The only cysteine of this Hpt domain protein from Pseudoalteromonas lies on a helical face, among serines, aliphatic side chains and scattered charges. That face was the site for a 75-residue minibinder. All structures and binding effects described here were computed, not measured.

Target: MFNQTTVKQLEADVGKDVLGQLFAVFKSEATKLTEQIMAVTTLDNDAVRFSHSLKSCARSYGADQLGALAETLEAHAKNNDTAFFAERALLPEIHSATMAAIPIS

Starting binder: MTMKELLVDILQKVFKRTKSARKRKSVDDMKELNKLKKMLEGFENLKTDDLNVTFDAFRGVLMAMLKFLRKVKAH

Folding the sequences together gives this model.
């Protein structure tokens, strides 16, 4: 679930203790954005914004599978493509797996 | 730690690593460090009840700090 090169780089940058705190922030943000994306009823600016933010935070921490789904959702929202609603059905599962895999020592 | 406290702690690490990696600070390094300080001040003064805006700002400042830290390390 997590890119180990990204995680090791973050640990080298900030140390284990701060990294654990950064993952807590990531967990909080990714969970809120997942809830917001699942609540979307129209493909408006919020659908684009929530998907973009999820892509950005996921990739910053090396959650590449979650980031890839968010990128697809962002593209659908930008194109007013109702495939957004079909593809987001994967989000609860991928989010849950990502949260469970957070590398906390 | 709060998001503010995390960014303060990381900025302190940036200062320490910059000093350790280079015995002399360049004018360009001082400009970049001042820019990071201003970004942190912007985050600290952020007035919003929209947590998405707060998270976006946090990530922006964090990534700028890490980008500079990694640039110093590459030298």
């Amino acid at each position: 679930m997590f890119n180990q090169t990204t995680v090791k780089q973050l640990e080298a940058d900030v140390g284990k203790d701060v990294l654990g705190q950064l993952f807590a922030v990531f967990k909080s943000e990714a969970t809120k954005l997942t809830e917001q994306i699942m609540a979307v009823t129209t493909l408006d600016n919020d659908a684009v914004r929530f998907s973009h933010s999820l892509k950005s935070c996921a990739r910053s921490y090396g959650a590449d599978q979650l980031g890839a789904l968010a990128e697809t959702l962002e593209a659908h929202a930008k194109n007013n493509d109702t495939a957004f609603f079909a593809e987001r059905a994967l989000l609860p599962e991928i989010h849950s797996a990502t949260m469970a895999a957070i590398p906390i020592s | 730690m709060t998001m503010k406290e995390l960014l303060v702690d990381i900025l302190q690490k940036v200062f320490k690593r910059t000093k350790s990696a280079r015995k002399r600070k360049s004018v360009d390094d001082m400009k970049e460090l001042n820019k990071l300080k201003k970004m942190l001040e912007g985050f600290e003064n952020l007035k919003t009840d929209d947590l998405n805006v707060t998270f976006d700002a946090f990530r922006g400042v964090l990534m700028a700090m890490l980008k500079f830290l990694r640039k110093v390390k590459a030298h």

The binder presented helices 1 and 3 to the target. Helix 1 lay along target V14, V18, Q21, L22 and V25, while helix 3 ran from target K32 and Q36, past C57, to Q9 and D13. Each mutant was made from the best design so far, called the parent sequence.

## Mutant 1: D56->E

D56->E, in helix 3, was predicted to leave binding about the same. The aspartate had hydrogen-bonded to target S53 while sitting near the like charge of target E29. Glutamate kept the hydrogen bond and escaped that close approach, but with no evident gain, and it was not retained.

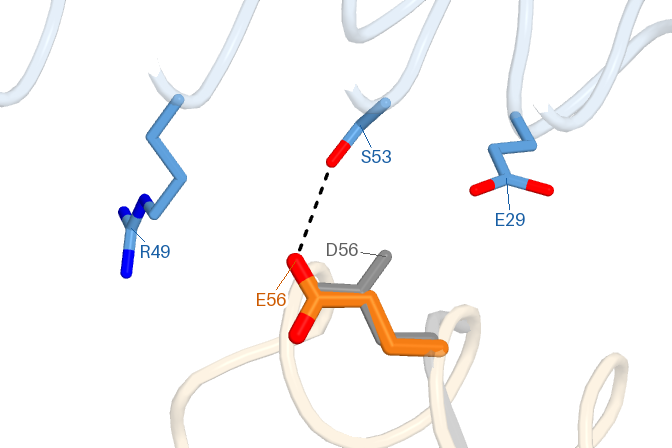
D56->E near target E29, R49 and S53, with the old side chain in gray, the new one in orange and target residues in blue. Here and below, any dashes link polar atoms that lie close in one sampled model; only those that persist from model to model count as bonds in the text.

## Mutant 2: F55->V

F55->V was strongly disfavored by the calculation. From helix 3, the phenyl ring had spread across target V25, S28 and E29, whereas valine reached only E29. Binder F58 also lost target L22. Despite new contacts elsewhere, a short, branched side chain was apparently unable to cover this surface.

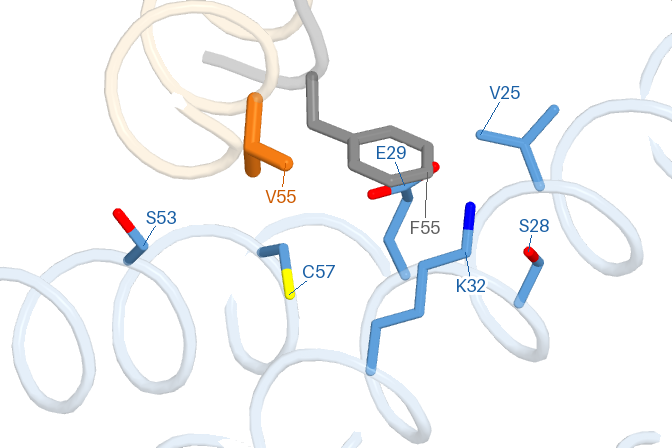
F55->V with target V25, S28, E29 and K32.

## Mutant 3: G60->P

With G60->P in helix 3, the binder was predicted to bind more tightly. Neither residue made a steady target contact, but helix 1 engaged differently: binder L6 and L7 settled on target V25, and binder D9 hydrogen-bonded to target Q21, while binder M1 and M3 lost their hold. Proline restricts the backbone and can bend a helix, so it may have altered how the helices were presented. This became the parent sequence.

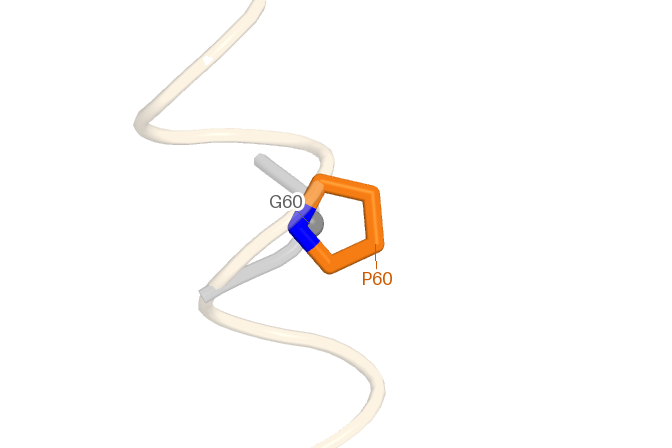
G60->P, with no target residue close enough to draw.

## Mutant 4: G42->E

The calculation was indifferent to G42->E. This helix 2 position had no lasting contact with the target before or after, so the added carboxylate had no partner there. Glycine stayed.

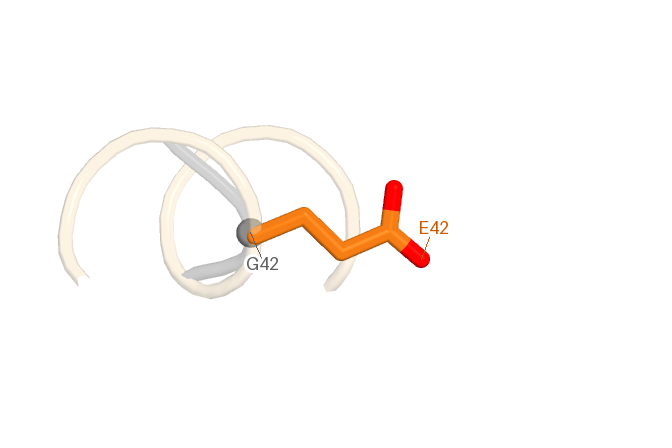
G42->E, with no target residue in range.

## Mutant 5: M3->L + I10->M

M3->L + I10->M, both in helix 1, was predicted to destabilize the complex severely. M3 had only grazed target V25 and S28, while I10 had rested against target Q21 and L22. The mutant could not be placed on the target with confidence, leaving no new contacts to interpret. Losing the well-seated isoleucine is a plausible cause, but neither substitution was tested alone.

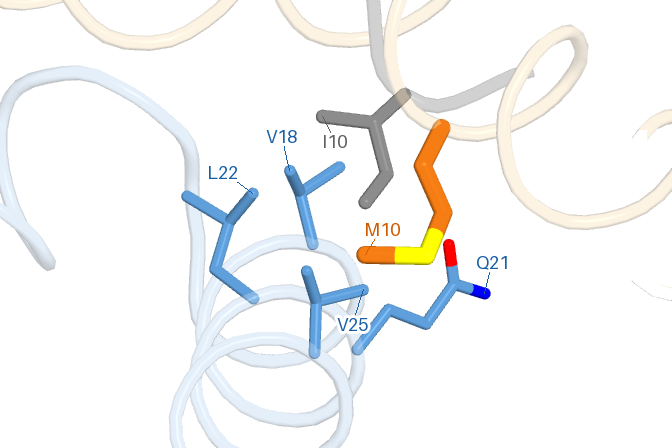
I10->M with target V18, Q21, L22 and V25.

## Mutant 6: R17->M

R17->M made no appreciable difference to predicted binding. At this helix 1 position, arginine had hydrogen-bonded to the backbone of target D13 and V14 and leaned on both residues. Methionine kept only the nonpolar contact with V14, but binder K73 picked up the D13 backbone, perhaps compensating. The parent sequence was unchanged.

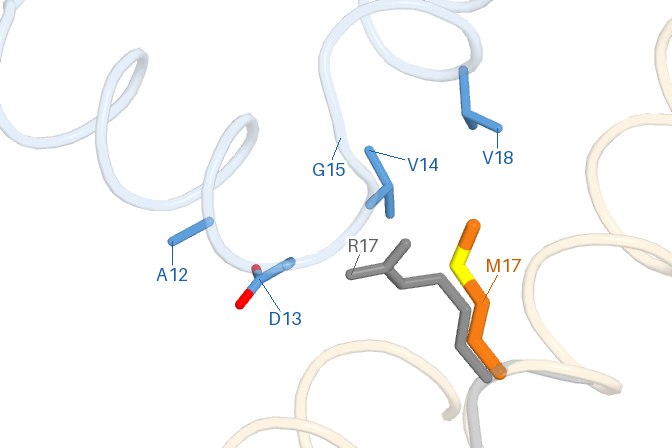
R17->M beside target D13, V14 and G15.

## Mutant 7: R59->L

R59->L was predicted to weaken binding greatly. The helix 3 arginine had lain over target S56 and C57 and formed a salt bridge with target E29. Leucine still covered S56 and C57 and added target S60, but it could not pair with a carboxylate. The helix 1 contacts gained with P60 also disappeared. Nonpolar packing seemed a poor replacement for the charge.

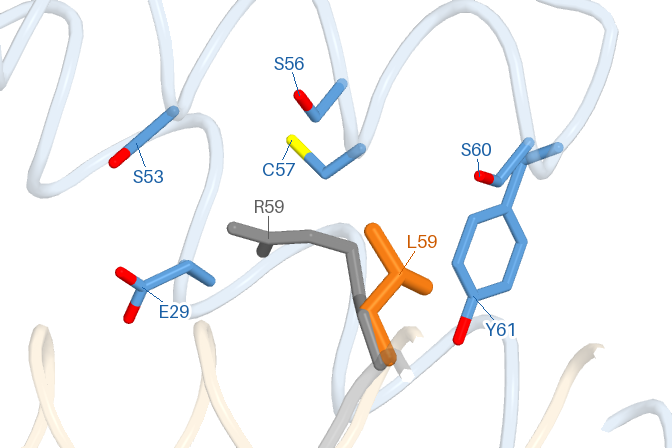
R59->L among target E29, S56, C57 and S60.

## Mutant 8: K13->T + V14->F

The helix 1 pair K13->T + V14->F was heavily disfavored by the calculation. Binder K13 had lain against target V18 and hydrogen-bonded to target Q21, and binder V14 had just brushed target V14 and V18. No reliable bound arrangement emerged for the mutant. Shortening the lysine, crowding in a ring, or both could have been responsible.

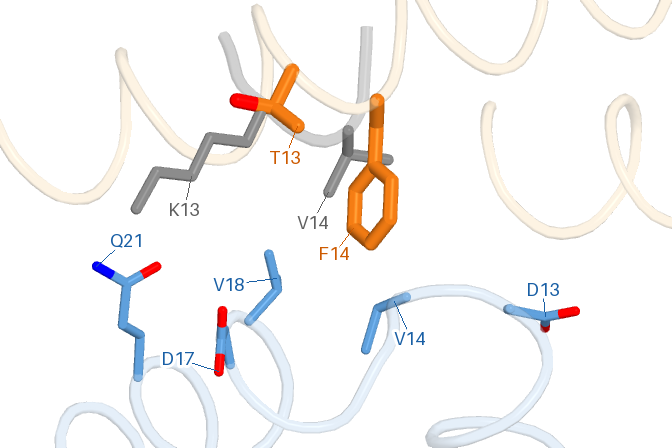
K13->T + V14->F facing target V14, D17, V18 and Q21.

## Mutant 9: R22->M + D56->E

R22->M + D56->E was predicted to stabilize the complex. Binder position 22, in a loop, had no steady target contact with either side chain. In this parent sequence, D56 had formed a salt bridge with target R49 and a hydrogen bond with target S53, close to the negative charge of target E29. E56 kept only the salt bridge, and binder F55 gained contact with target S28.

Relief of repulsion may have helped, but D56->E alone had been neutral before P60 was present, so neither substitution could be credited individually. Both were carried into the new parent sequence.

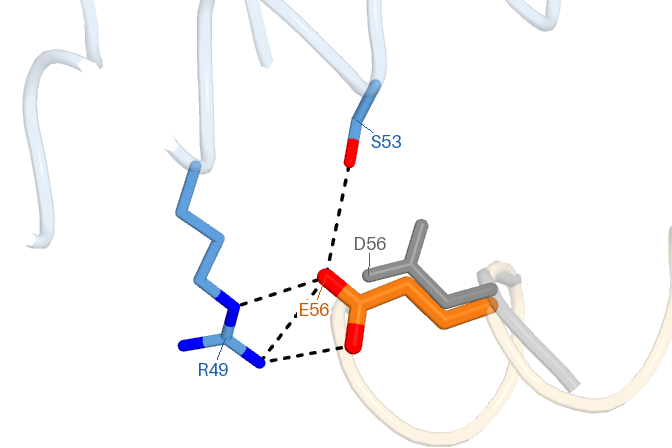
D56->E with target R49 and S53.

## Mutant 10: M3->Y

The M3->Y mutant was predicted to bind more weakly. Where methionine had skimmed target V25 and S28 from helix 1, tyrosine pressed against S28 and hydrogen-bonded to it. Binder F55 lost its own contact with that serine, suggesting that the new ring competed with an existing interaction.

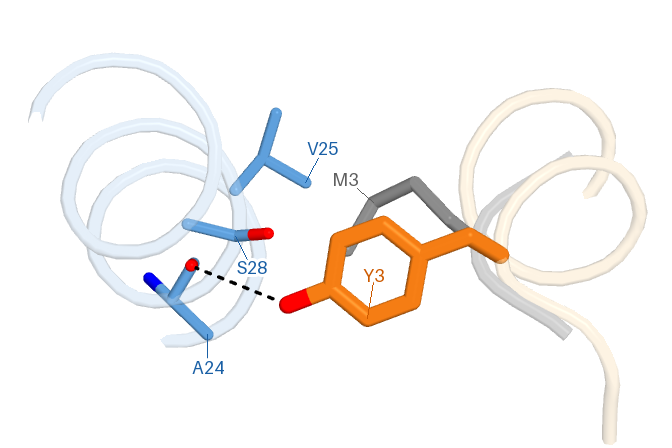
M3->Y next to target A24, V25 and S28.

## Mutant 11: R17->Q + R59->Q

A large loss of binding was predicted for R17->Q + R59->Q. Binder Q17 kept a hydrogen bond to the backbone of target V14 but lost that to target D13. Binder Q59 left target E29, S56 and C57 and hydrogen-bonded instead to target S60 and Y61. Since position 17 had tolerated methionine and position 59 had not tolerated leucine, the missing E29 salt bridge was the likelier cause.

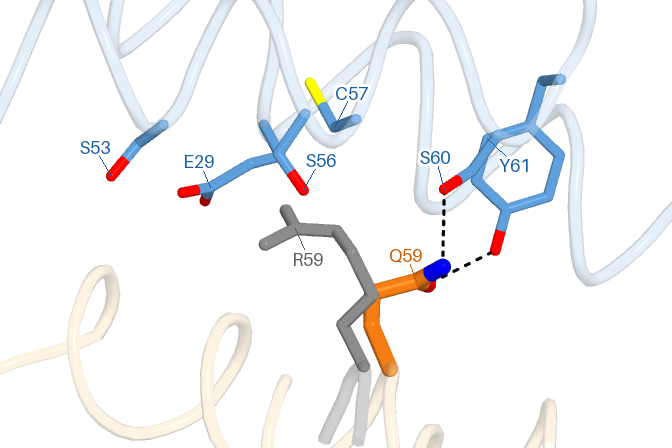
R59->Q with target E29, S56, C57, S60 and Y61.

## Mutant 12: M63->N

Predicted binding held steady with M63->N. The helix 3 methionine had been in only marginal contact with target S60, and the shorter, polar asparagine made no stable contact. There seemed little to lose here, and the substitution was not kept.

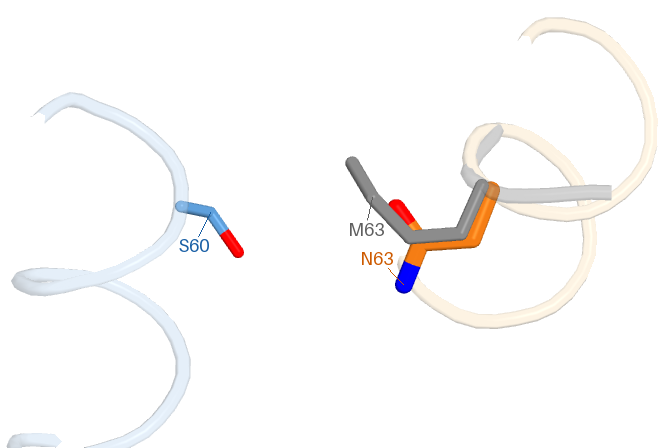
M63->N near target S60.

## Mutant 13: V14->F + R70->Y

V14->F + R70->Y was predicted to destabilize the complex markedly. Binder F14 made fuller contact with target V14 than valine had. In helix 3, however, tyrosine gave up the arginine's packing against target Q9 and D13 and its salt bridge with D13. That loss offered a reasonable explanation, although V14->F had also been part of the disfavored mutant 8 and could have contributed.

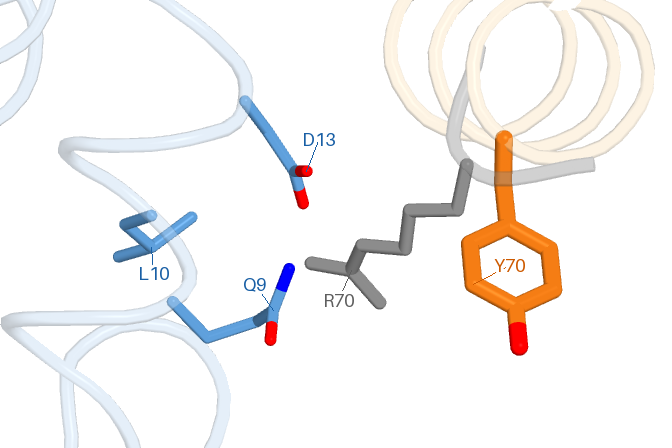
R70->Y with target Q9, L10 and D13.

## Mutant 14: K13->M + N52->A

The calculation came out strongly against K13->M + N52->A. Methionine preserved the lysine's packing on target V18 but lacked the amine that had paired with target D17 and hydrogen-bonded to target Q21. At the start of helix 3, alanine could not replace the asparagine's hydrogen bond to target Q36. Both substitutions removed polar interactions, and their costs could not be separated.

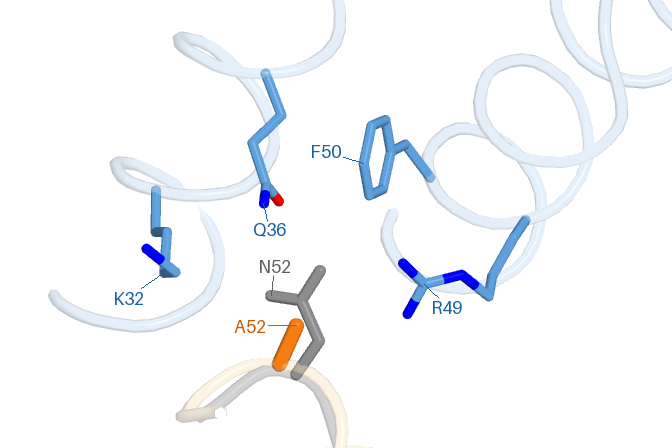
N52->A near target K32, Q36, R49 and F50.

## Mutant 15: K13->H + M63->Y

With K13->H + M63->Y, the binder was predicted to bind far more weakly. Histidine stayed on target V18 and hydrogen-bonded to the backbone of target V14, but lost the lysine's links to target D17 and Q21. Tyrosine turned a glancing contact with target S60 into packing and a hydrogen bond. A shorter, mostly neutral residue at position 13 may have cost more than these gains returned, though the tyrosine could also have been a liability.

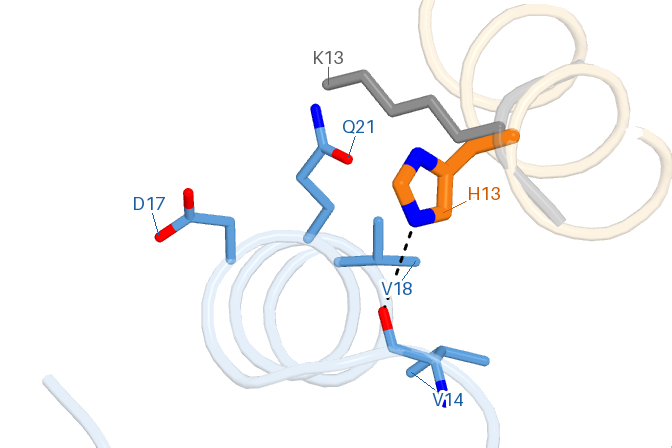
K13->H with target V14, D17, V18 and Q21.

## Mutant 16: D9->A

D9->A was essentially neutral in the calculation. Alanine removed the hydrogen bond from this helix 1 position to target Q21. The bond was apparently dispensable, perhaps because binder L6, I10 and K13 also engaged that glutamine. Aspartate remained in the parent sequence.

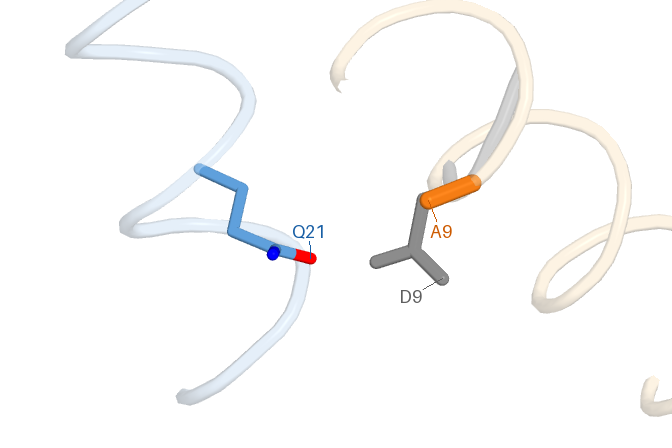
D9->A beside target Q21.

## Mutant 17: F55->L + F58->Y

F55->L + F58->Y, both in helix 3, was predicted to weaken binding sharply. Like valine before it, leucine at position 55 retained target E29 but lost target V25 and S28. The more polar tyrosine at position 58 shifted from target L22 to V25, and binder N52 lost its hydrogen bond to target Q36. The result was consistent with a need for the ring at position 55, without isolating it.

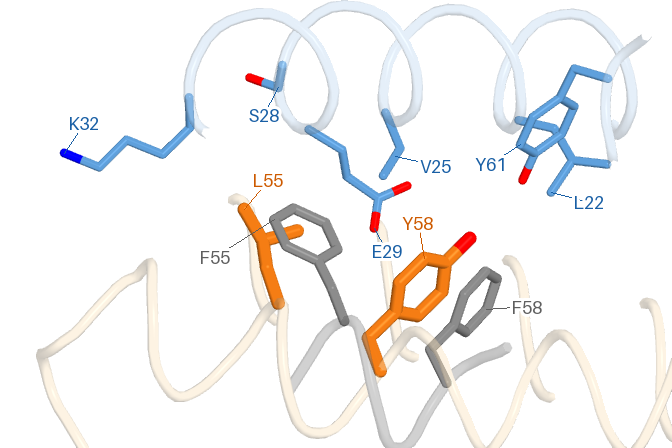
F55->L + F58->Y over target L22, V25, S28 and E29.

## Mutant 18: L7->W

The L7->W mutant was predicted to bind much more weakly. Tryptophan touched target V25 from helix 1 just as leucine had, but binder L6, L51 and F58 lost target V25, K32 and L22, respectively. Although other contacts formed, the bulky indole probably disturbed the seating of both helices.

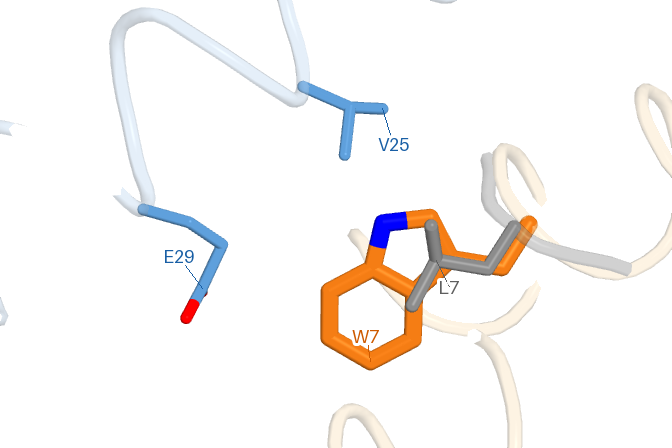
L7->W with target V25 and E29.

## Mutant 19: K31->E

K31->E left the predicted stability of the complex about where it was. Neither residue at this helix 2 position steadily touched the target, which probably explains why reversing the charge mattered so little. It was not adopted.

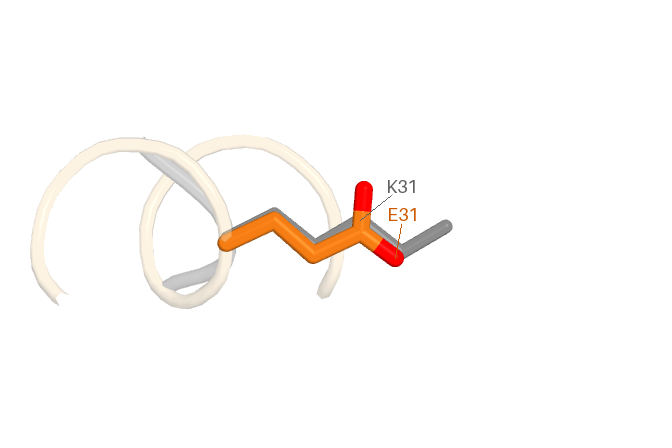
K31->E, with no target residue near enough to show.

## The final design

The best design was mutant 9, carrying R22->M + D56->E + G60->P. It had a confidently modelled interface and was predicted to bind far more tightly than the starting binder.

Final binder: MTMKELLVDILQKVFKRTKSAMKRKSVDDMKELNKLKKMLEGFENLKTDDLNVTFEAFRPVLMAMLKFLRKVKAH

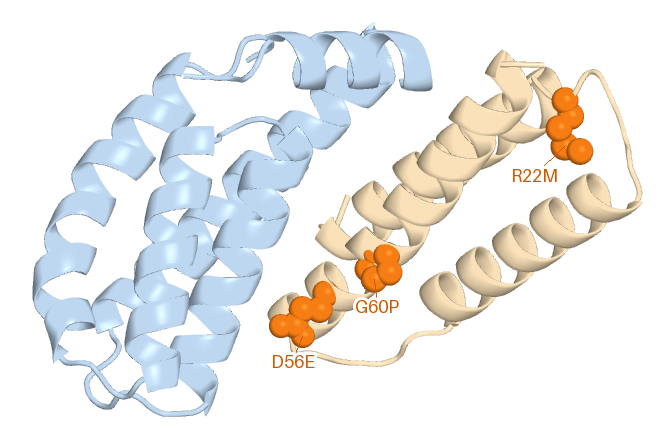
The final complex, with the target in pale blue, the binder in pale orange and the side chains that differ from the start as orange spheres.

## What the target wants from a binder

The predictions favored a closely fitted nonpolar patch over target L22 and V25. Single substitutions supported a broad aromatic ring at binder position 55 and a moderately sized aliphatic residue at position 7. Binder I10 and F58 completed the patch, although they were changed only in pairs.

Around it, the calculation favored long, positive side chains facing the target's acids, most clearly binder R59 against target E29. Binder K13 against target D17 and binder R70 against target D13 fitted the pattern, on evidence from double mutants only, as did the polar pairing of binder N52 with target Q36. The best model also had glutamate at position 56 facing target R49, and proline at position 60 acting without direct contact. Binder positions 9, 17, 31, 42 and 63 each tolerated a single substitution.

The predictions argued against shrinking F55, neutralizing R59, or adding large rings at binder positions 3 and 7, where a new side chain could touch the target yet displace existing contacts.